The Btb/poz domain-containing protein 19-like poses a problem of mixed chemistry. The site in question combines hydrophobic helical side chains with charged residues and a stretch of loop and strand, and a binder has to compete with water for that surface.

Target sequence: MYCIHLFTYSSFLLTKMNNEPIQKFLNLPESSKDYDVKIKVGEKSNIKEFKVHYKILTAKSDYFKAALSSRWARRENGFIIFDKPNISPPVFEVLIKYIYTGTFSNNNEVSLFDIFNAADEIGLFEICQQVKKLLRNEALGYFRQVILNLDLSTSTSTL

Starting minibinder, 64 residues: MLFEKMPIRAYIKDGKLIIIVKLYGEDGTLVGKLEMELELKSESELEKVKQIAIDRFEEWLEKN

The predicted pose of the binder on its target:
């Protein structure tokens, strides 16, 4: 079933398994203990810190490659520290899962607009394209439903 | 194009299938509009005309 990719099955699995698959993506393997970057996202009471790997982020994002490789990058106790307050924790969770797994999934609890804007800012081109495809597919599906349900028996009435 | 809402008006009047689609962005800005008037010569042509409308909308989406 390779044409129903991780996105479709991940969304279905998340709704059936009480977020078990999403927790697996959040629970990094033991090798994650060798992280060298801390990214703080969000503002005020909604701040969250992500412990991540320099090589992985910079390989997937030219934005992070520039920001984390800069001689101006803040360093603390052997870690690179980076603040991105304009991205909310739920949005960043989507982006970081993509960076680590190469797959994009959305459980409909996070705005596609917020995902697109953040992905565009950090240079995740594939996510931007997938969001556009999702919106176009949904638009076509909705339009088709409206048109196919038109009934000639109501043709003399207004909608 | 990136949009949040897509209201559709579709109805049959005076032998025509009339369709108006608007696309609004996150900030409420109108980012797209499509209007169609398709002739409906008989009741038997309704399903054919519906498919023409669907094909035109799909082409319009790809263009934008």
């Amino acid at each position: 079933m390779y044409c129903i990719h991780l996105f479709t099955y991940s969304s279905f699995l998340l709704t059936k398994m009480n977020n078990e698959p999403i927790q697996k993506f959040l629970n990094l393997p033991e090798s994650s203990k060798d992280y060298d970057v801390k990214i703080k996202v969000g503002e005020k009471s909604n701040i969250k810190e992500f412990k991540v790997h320099y090589k992985i982020l910079t390989a997937k994002s030219d934005y992070f490659k520039a920001a984390l490789s800069s001689r101006w990058a803040r360093r603390e106790n052997g870690f690179i520290i980076f603040d991105k307050p304009n991205i909310s924790p739920p949005v960043f969770e989507v982006l970081i899962k993509y960076i680590y797994t190469g797959t994009f999934s959305n459980n409909n609890e996070v705005s596609l607009f917020d995902i697109f804007n953040a992905a565009d800012e950090i240079g995740l081109f594939e996510i931007c394209q997938q969001v556009k495809k999702l919106l176009r597919n949904e638009a076509l599906g909705y339009f088709r439903q409206v048109i196919l349900n038109l009934d000639l028996s109501t043709s003399t009435s207004t909608l | 194009m990136l949009f949040e809402k897509m209201p559709i008006r579709a109805y049959i009047k005076d032998g025509k299938l009339i369709i108006i689609v608007k696309l609004y962005g996150e900030d409420g800005t109108l980012v797209g509009k499509l209007e169609m008037e398709l002739e409906l010569k008989s009741e038997s042509e309704l399903e054919k005309v519906k498919q023409i409308a669907i094909d035109r909308f799909e082409e319009w989406l790809e263009k934008n």

All structures and binding outcomes here are computational estimates, and none has been measured. Each mutant is compared with the parent sequence, meaning the best design up to that point. Substitutions are always in the binder, and residues numbered above 100 always belong to the target.

## Mutant 1

Binder Leu2 lies in a loop against target Phe113, Phe116 and Leu135, while helical Leu46 touches Leu152. What do p.Leu2Val and p.Leu46Phe do together?

The mutant scores level with the parent sequence and is set aside. Val2 keeps the same partners, and Phe46 adds Leu150 and Asp151. Touching more residues is apparently not enough in itself.

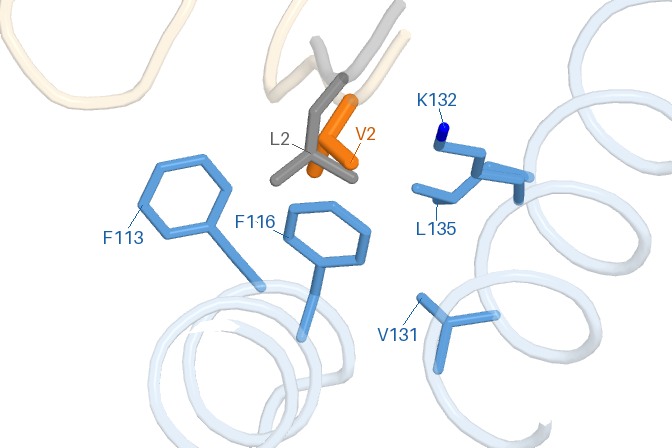
The p.Leu2Val site, with the old side chain gray, the new one orange, and target residues including Phe113, Phe116 and Leu135 blue. These views use one predicted model apiece and draw its polar contacts as dashes; the discussion ignores those that don't recur across predictions.

## Mutant 2

In the binder's first strand, Ile8 touches Tyr142, Phe143 and Val146, and Ile12 touches Leu152. Second-strand Glu26 rests on Phe113, near the like-charged Asp114. How does the combination p.Ile8Leu, p.Ile12Ser and p.Glu26Ile fare?

By the model, it is about as likely to bind, so the parent sequence stays. Leu8 loses Tyr142 but forms a backbone hydrogen bond with target Phe7, Ser12 only grazes the target, and Ile26 keeps Phe113 without the charge repulsion. Gains and losses may cancel.

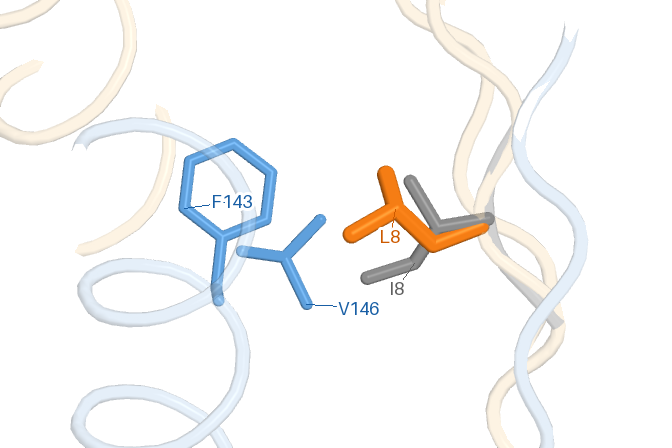
Target Phe143 and Val146 beside p.Ile8Leu, with the old binder overlaid on the new pose.

## Mutant 3

Binder Leu2 contacts Phe113, Phe116 and Leu135, whereas loop residue Leu40 scarcely reaches Leu152. What follows from p.Leu2Val with p.Leu40Phe?

The prediction hardly moves, and neither substitution is kept. The larger Phe40 settles against Leu152, while Val2 loses Phe113, perhaps trading one hydrophobic contact for another.

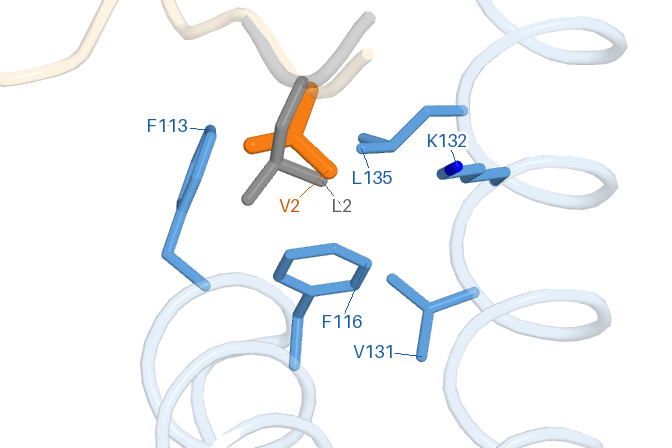
The p.Leu2Val substitution among target Phe113, Phe116, Val131, Lys132 and Leu135.

## Mutant 4

Binder loop residue Glu4 leans on Phe113, and Ile8 on Tyr142, Phe143 and Val146. What happens when p.Glu4Asp and p.Ile8Val trim a carbon from each?

This mutant scores about the same as the parent sequence, which remains in place. Both shorter residues retain their partners and their chemical character, suggesting that the extra carbons contribute little.

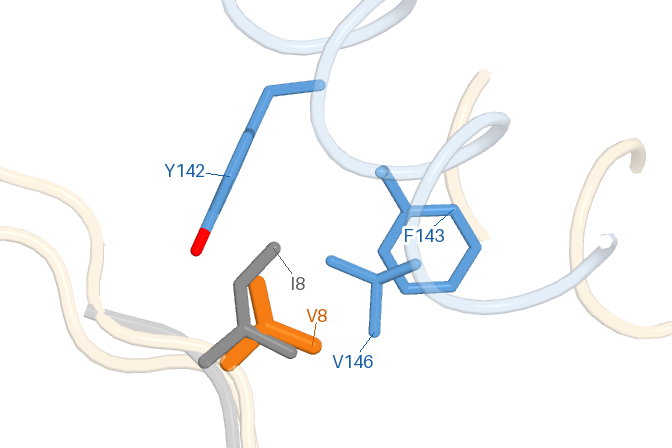
The p.Ile8Val substitution with target Tyr142, Phe143 and Val146.

## Mutant 5

Binder Phe3 lies in a loop against Leu135 and Ala139. Leu2 meets Phe113, Phe116 and Leu135, and Ile8 meets Tyr142, Phe143 and Val146. Where do p.Leu2Val, p.Phe3Tyr and p.Ile8Val leave the design?

It is more likely to bind, by the model, and becomes the parent sequence with all three substitutions. Tyr3 preserves the ring's contacts and hydrogen-bonds to the backbone of Leu135 and Ala139. Val2 exchanges Leu135 for Lys132, Val8 keeps its partners, and Glu4 replaces Glu26 as the acid near Asp114.

Tyrosine's hydroxyl is a plausible cause, since both valines appear in earlier mutants that score level, but p.Phe3Tyr is not tested alone.

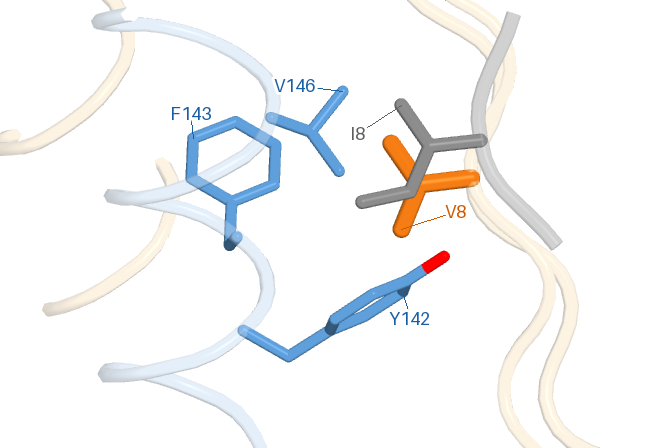
Target Tyr142, Phe143 and Val146 around p.Ile8Val.

## Mutant 6

Binder Glu26 touches Phe113, and helical Glu62 has no steady partner on the target. What is the effect of p.Glu26Lys and p.Glu62Asp?

The pair scores above the parent sequence, and both substitutions are carried forward. Asp62 forms a salt bridge with Arg136, while Lys26 only brushes Phe113. Elsewhere, binder Met6 and Pro7 gain Leu159 and Thr158, respectively, Val8 makes a backbone hydrogen bond with Ser157, and Leu46 loosens from Leu152. The charge pair and the strand pairing may both help, though neither substitution can take the credit alone.

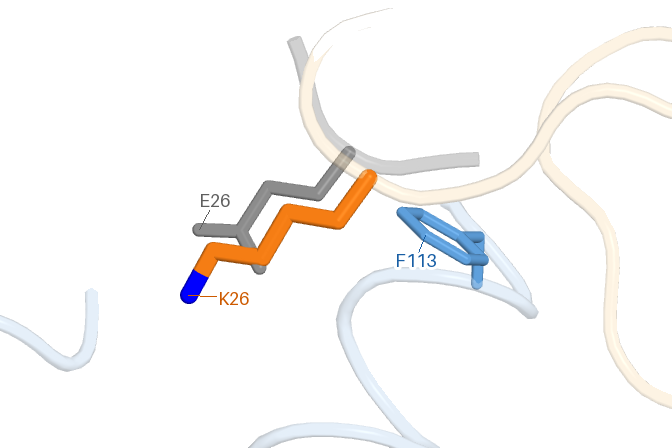
The p.Glu26Lys substitution beside target Phe113.

## Mutant 7

Binder Val8 contacts Tyr142, Phe143 and Val146 and pairs with Ser157, while second-strand Ile19 touches Phe143 and Ile147. How does the swap p.Val8Ile and p.Ile19Val compare?

Predicted binding is essentially unchanged, and the swap is dropped. Both positions hold their hydrophobic partners, although the Ser157 bond disappears. This patch seems to accept either branched side chain.

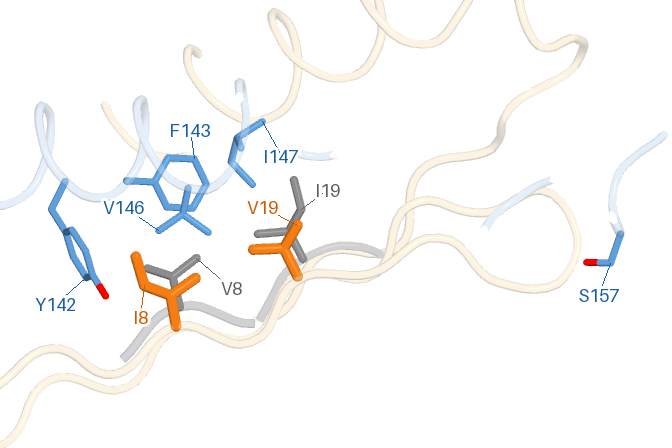
Both p.Val8Ile and p.Ile19Val, with target Tyr142, Phe143, Val146, Ile147 and Ser157.

## Mutant 8

Binder Val2 meets Phe113, Phe116 and Lys132, and strand residue Ala10 skims Val146, Leu150 and their neighbors. Helical Ile54 sits against Phe143, Arg144, Ile147 and Leu148. What comes of p.Val2Thr, p.Ala10Gly and p.Ile54Gly?

The mutant scores far below the parent sequence and is discarded. The model cannot place it reliably, so no new contacts can be read. Glycine removes the side chain at position 54 and tends to destabilize helices and strands, while threonine makes position 2 more polar. Any of these could contribute.

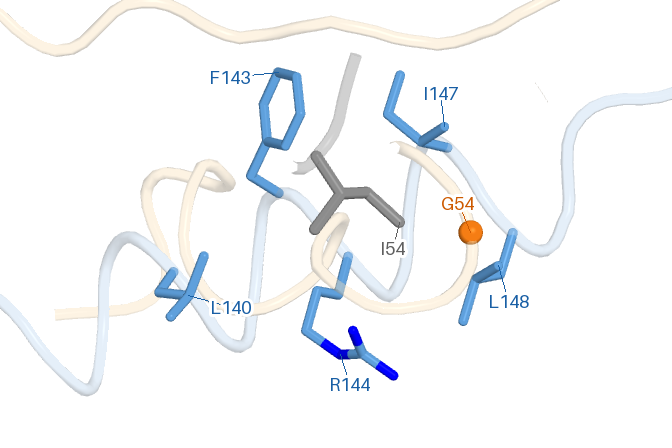
The p.Ile54Gly site, with the mutant overlaid on the earlier pose, beside target Leu140, Phe143, Arg144, Ile147 and Leu148.

## Mutant 9

From the binder's helix, Lys50 lies along Ile147, Leu148 and Leu150, hydrogen-bonding to the backbone of both leucines, and Asp62 pairs with Arg136. Val2 touches Phe113, Phe116 and Lys132. What do p.Val2Glu, p.Lys50Trp and p.Asp62Glu bring?

Binding becomes far less likely, by the model, and the parent sequence stands. No trustworthy arrangement of the complex emerges. Bulky tryptophan probably cannot reproduce lysine's flexible stem and hydrogen-bonding tip, and glutamate may suit the target's phenylalanines poorly, but the causes cannot be separated.

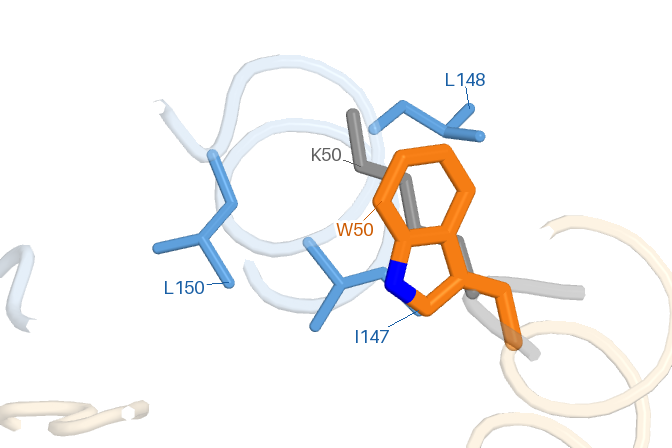
The p.Lys50Trp substitution with target Ile147, Leu148 and Leu150.

## Mutant 10

Binder Tyr3 touches Leu135, Ala139 and Leu159 and bonds to the target backbone, while Ile12 rests on Leu152. How does the model rate p.Tyr3Ile with p.Ile12Trp?

It scores the mutant far below the parent sequence, so neither is adopted. Ile3 has no stable contact, and binder Val2, Arg9 and Leu61 lose Lys132, Thr156 and Ala139, respectively. Trp12 keeps Leu152 and adds a hydrogen bond to the Asp151 backbone, which makes the missing tyrosine the likelier explanation.

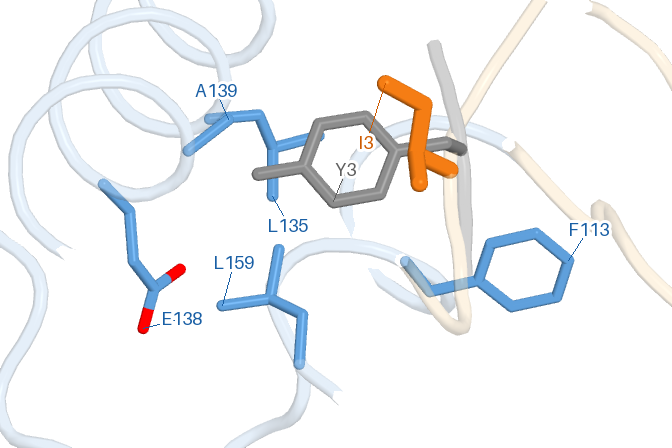
Target Phe113, Leu135, Glu138, Ala139 and Leu159 around p.Tyr3Ile.

## Mutant 11

Binder Ile19 contacts Phe143 and Ile147. In the helix, Glu43 touches Leu152, which Leu46 only grazes. What results from p.Ile19Val, p.Glu43Arg and p.Leu46Lys?

The result is roughly a tie, leaving the parent sequence as it is. Val19 keeps its partners, Arg43 leaves the target, and Lys46 and Lys50 reach Leu152. Several contacts with target residues 157 to 159 disappear. The lysine stems may compensate by covering Leu152.

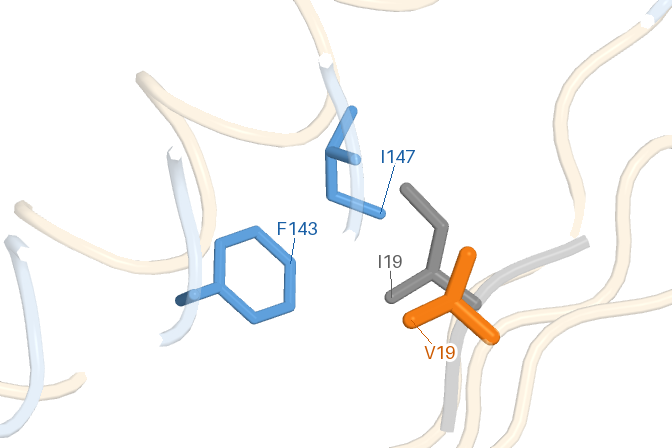
The p.Ile19Val substitution next to target Phe143 and Ile147.

## Mutant 12

Binder Tyr3 hydrogen-bonds to Leu135 and Ala139, and helical Glu58 touches Leu140 and forms a salt bridge with Arg136. What happens with p.Tyr3Thr and p.Glu58Asp?

By the model, this mutant is much less likely to bind, and it is not kept. Asp58 retains both the salt bridge and Leu140, but Thr3 merely brushes Phe113. Binder contacts with Lys132, Ser157 and Leu159 are also lost. Threonine offers a hydroxyl, yet it probably lacks the reach and packing surface of tyrosine.

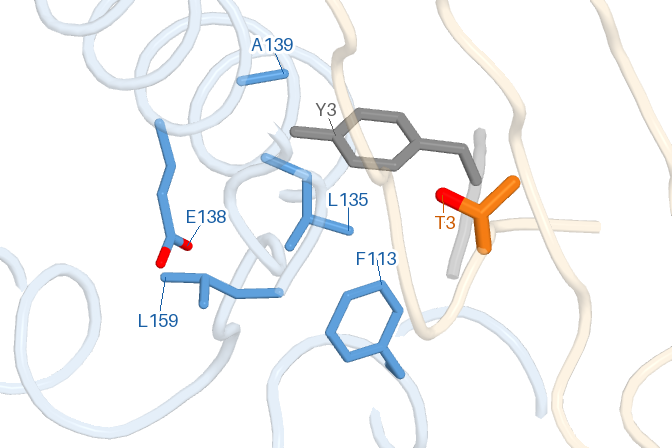
The p.Tyr3Thr substitution with target residues including Phe113, Leu135 and Ala139.

## Mutant 13

Binder Met1 makes only glancing contact with Lys132 and Leu135, and Glu4 lies against Phe113. How do p.Met1Glu and p.Glu4His affect the prediction?

The mutant scores far below the parent sequence and goes no further. Glu1 grazes Lys132, His4 has no steady partner, and Val2 loses Lys132, although Lys26 gains a salt bridge with Asp114. The binder's opening loop may be unsettled, but these modest contact changes do not explain so large a drop.

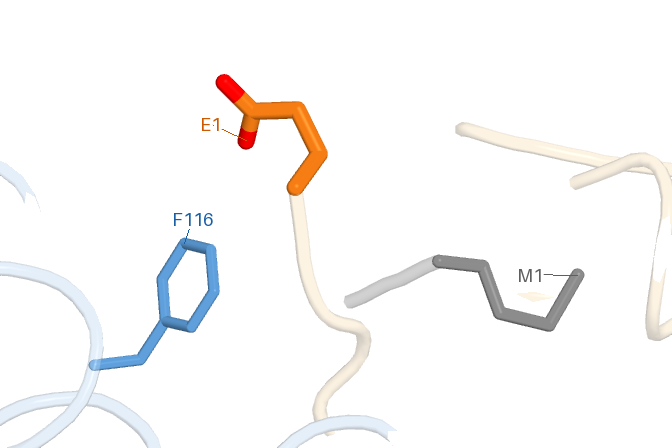
Target Phe116 and p.Met1Glu, with the old binder overlaid on the new pose.

## Mutant 14

Binder Tyr3 bonds to Leu135 and Ala139, Leu46 skims the target loop around Leu152, and helical Phe57 covers Ala139, Leu140 and Phe143. What is expected of p.Tyr3Phe, p.Leu46His and p.Phe57Leu?

Together they leave the design less likely to bind, by the model, so the parent sequence is retained. The binder shifts, and His46 meets Leu152. Phe3 still touches Leu135 and Ala139 but without hydrogen bonds, and Leu57 loses Ala139. The missing hydroxyl and the smaller residue at 57 may both loosen the fit against this target helix.

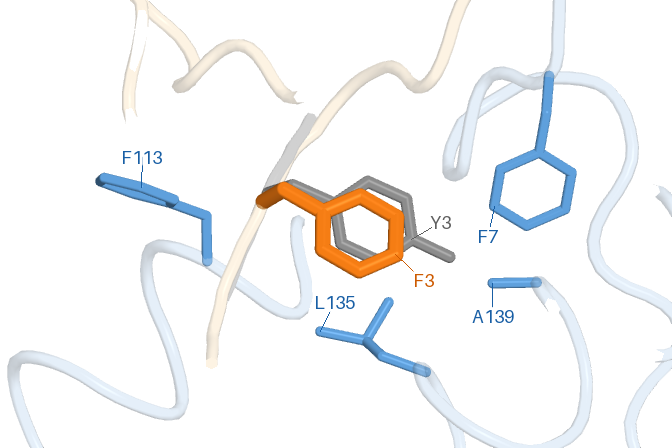
The p.Tyr3Phe site with target Phe7, Phe113, Leu135 and Ala139, the old binder overlaid on the new pose.

## Mutant 15

Binder loop residue Met6 nestles against Ala139, Tyr142 and Leu159 and shares a backbone hydrogen bond with Leu159. Strand residue Arg9 touches Thr156. Where do p.Met6Glu and p.Arg9Met place the design?

It scores far below the parent sequence, and both substitutions are dropped. Glu6 touches only Thr158, Met9 scarcely reaches Thr156, and the bond between Val8 and Ser157 is among the other losses. A carboxylate is costly to bury, so glutamate probably cannot occupy methionine's hydrophobic niche, though position 9 may contribute too.

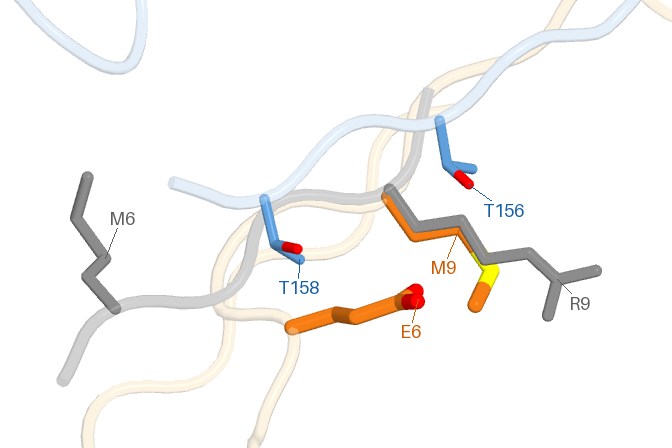
Both p.Met6Glu and p.Arg9Met near target Thr156 and Thr158, with the old binder overlaid on the new pose.

## Mutant 16

Binder Pro7, in the first strand, contacts Thr158, and Ile54 contacts Phe143, Arg144, Ile147 and Leu148. What do p.Pro7His and p.Ile54Gln do?

The model finds little difference, and the parent sequence stays. His7 touches Thr156, while Gln54 keeps Phe143 and Arg144 but gives up Ile147 and Leu148. Glutamine's methylene groups may supply enough packing, perhaps helped by new contacts of binder Met6 with Phe143 and Glu4 with Ser111.

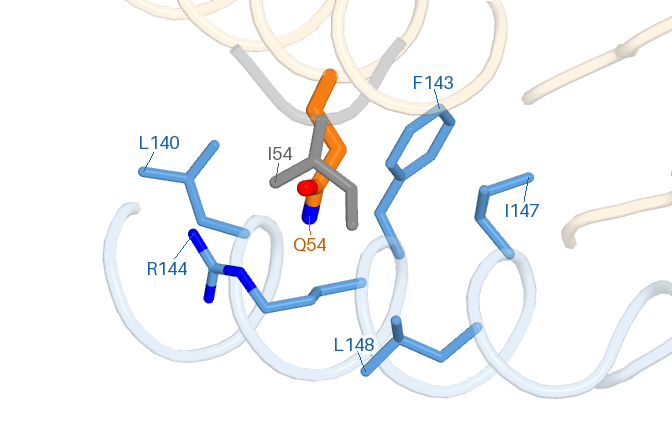
The p.Ile54Gln substitution among target Leu140, Phe143, Arg144, Ile147 and Leu148.

## What the predictions favor

The best design overall is mutant 6, which scores far above the starting design and has a confidently predicted interface. It carries p.Leu2Val, p.Phe3Tyr, p.Ile8Val, p.Glu26Lys and p.Glu62Asp.

Final sequence: MVYEKMPVRAYIKDGKLIIIVKLYGKDGTLVGKLEMELELKSESELEKVKQIAIDRFEEWLDKN

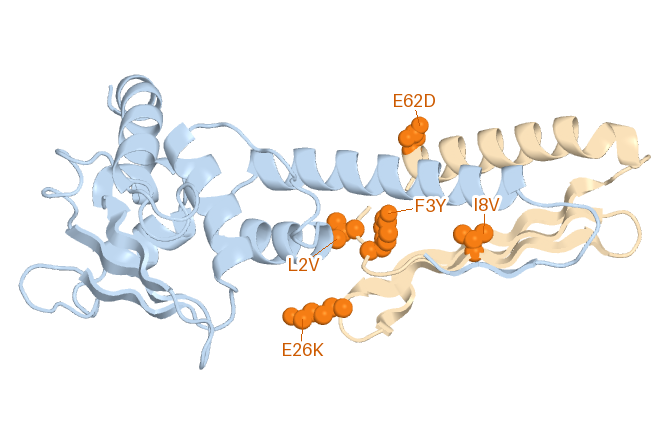
The whole final complex, with the target pale blue, the binder pale orange and side chains that differ from the start as orange spheres.

The predictions favor a hydrophobic face over the target helix from Ala139 to Leu148, supplied by binder Met6, Val8, Ile19, Val21, Met36, Ile54, Phe57 and Leu61. Valine and isoleucine both serve at positions 8 and 19, and glutamine is tolerated at 54 in one combination. Extra bulk near target Leu152 brings no evident gain.

Around that face, the favored polar groups have specific partners. Binder Tyr3 and Lys50 combine packing with hydrogen bonds to the target backbone, acids at 58 and 62 meet Arg136, and the backbone at 6 and 8 pairs with the target's terminal strand.

The warnings all come from combined substitutions, so each is provisional. The predictions argue against glycine at binder positions 10 and 54, glutamate at 2 or 6, tryptophan at 50, a smaller residue at 57, and pairing Glu1 with His4. Most consistently, they favor keeping tyrosine, with both its ring and its hydroxyl, at position 3.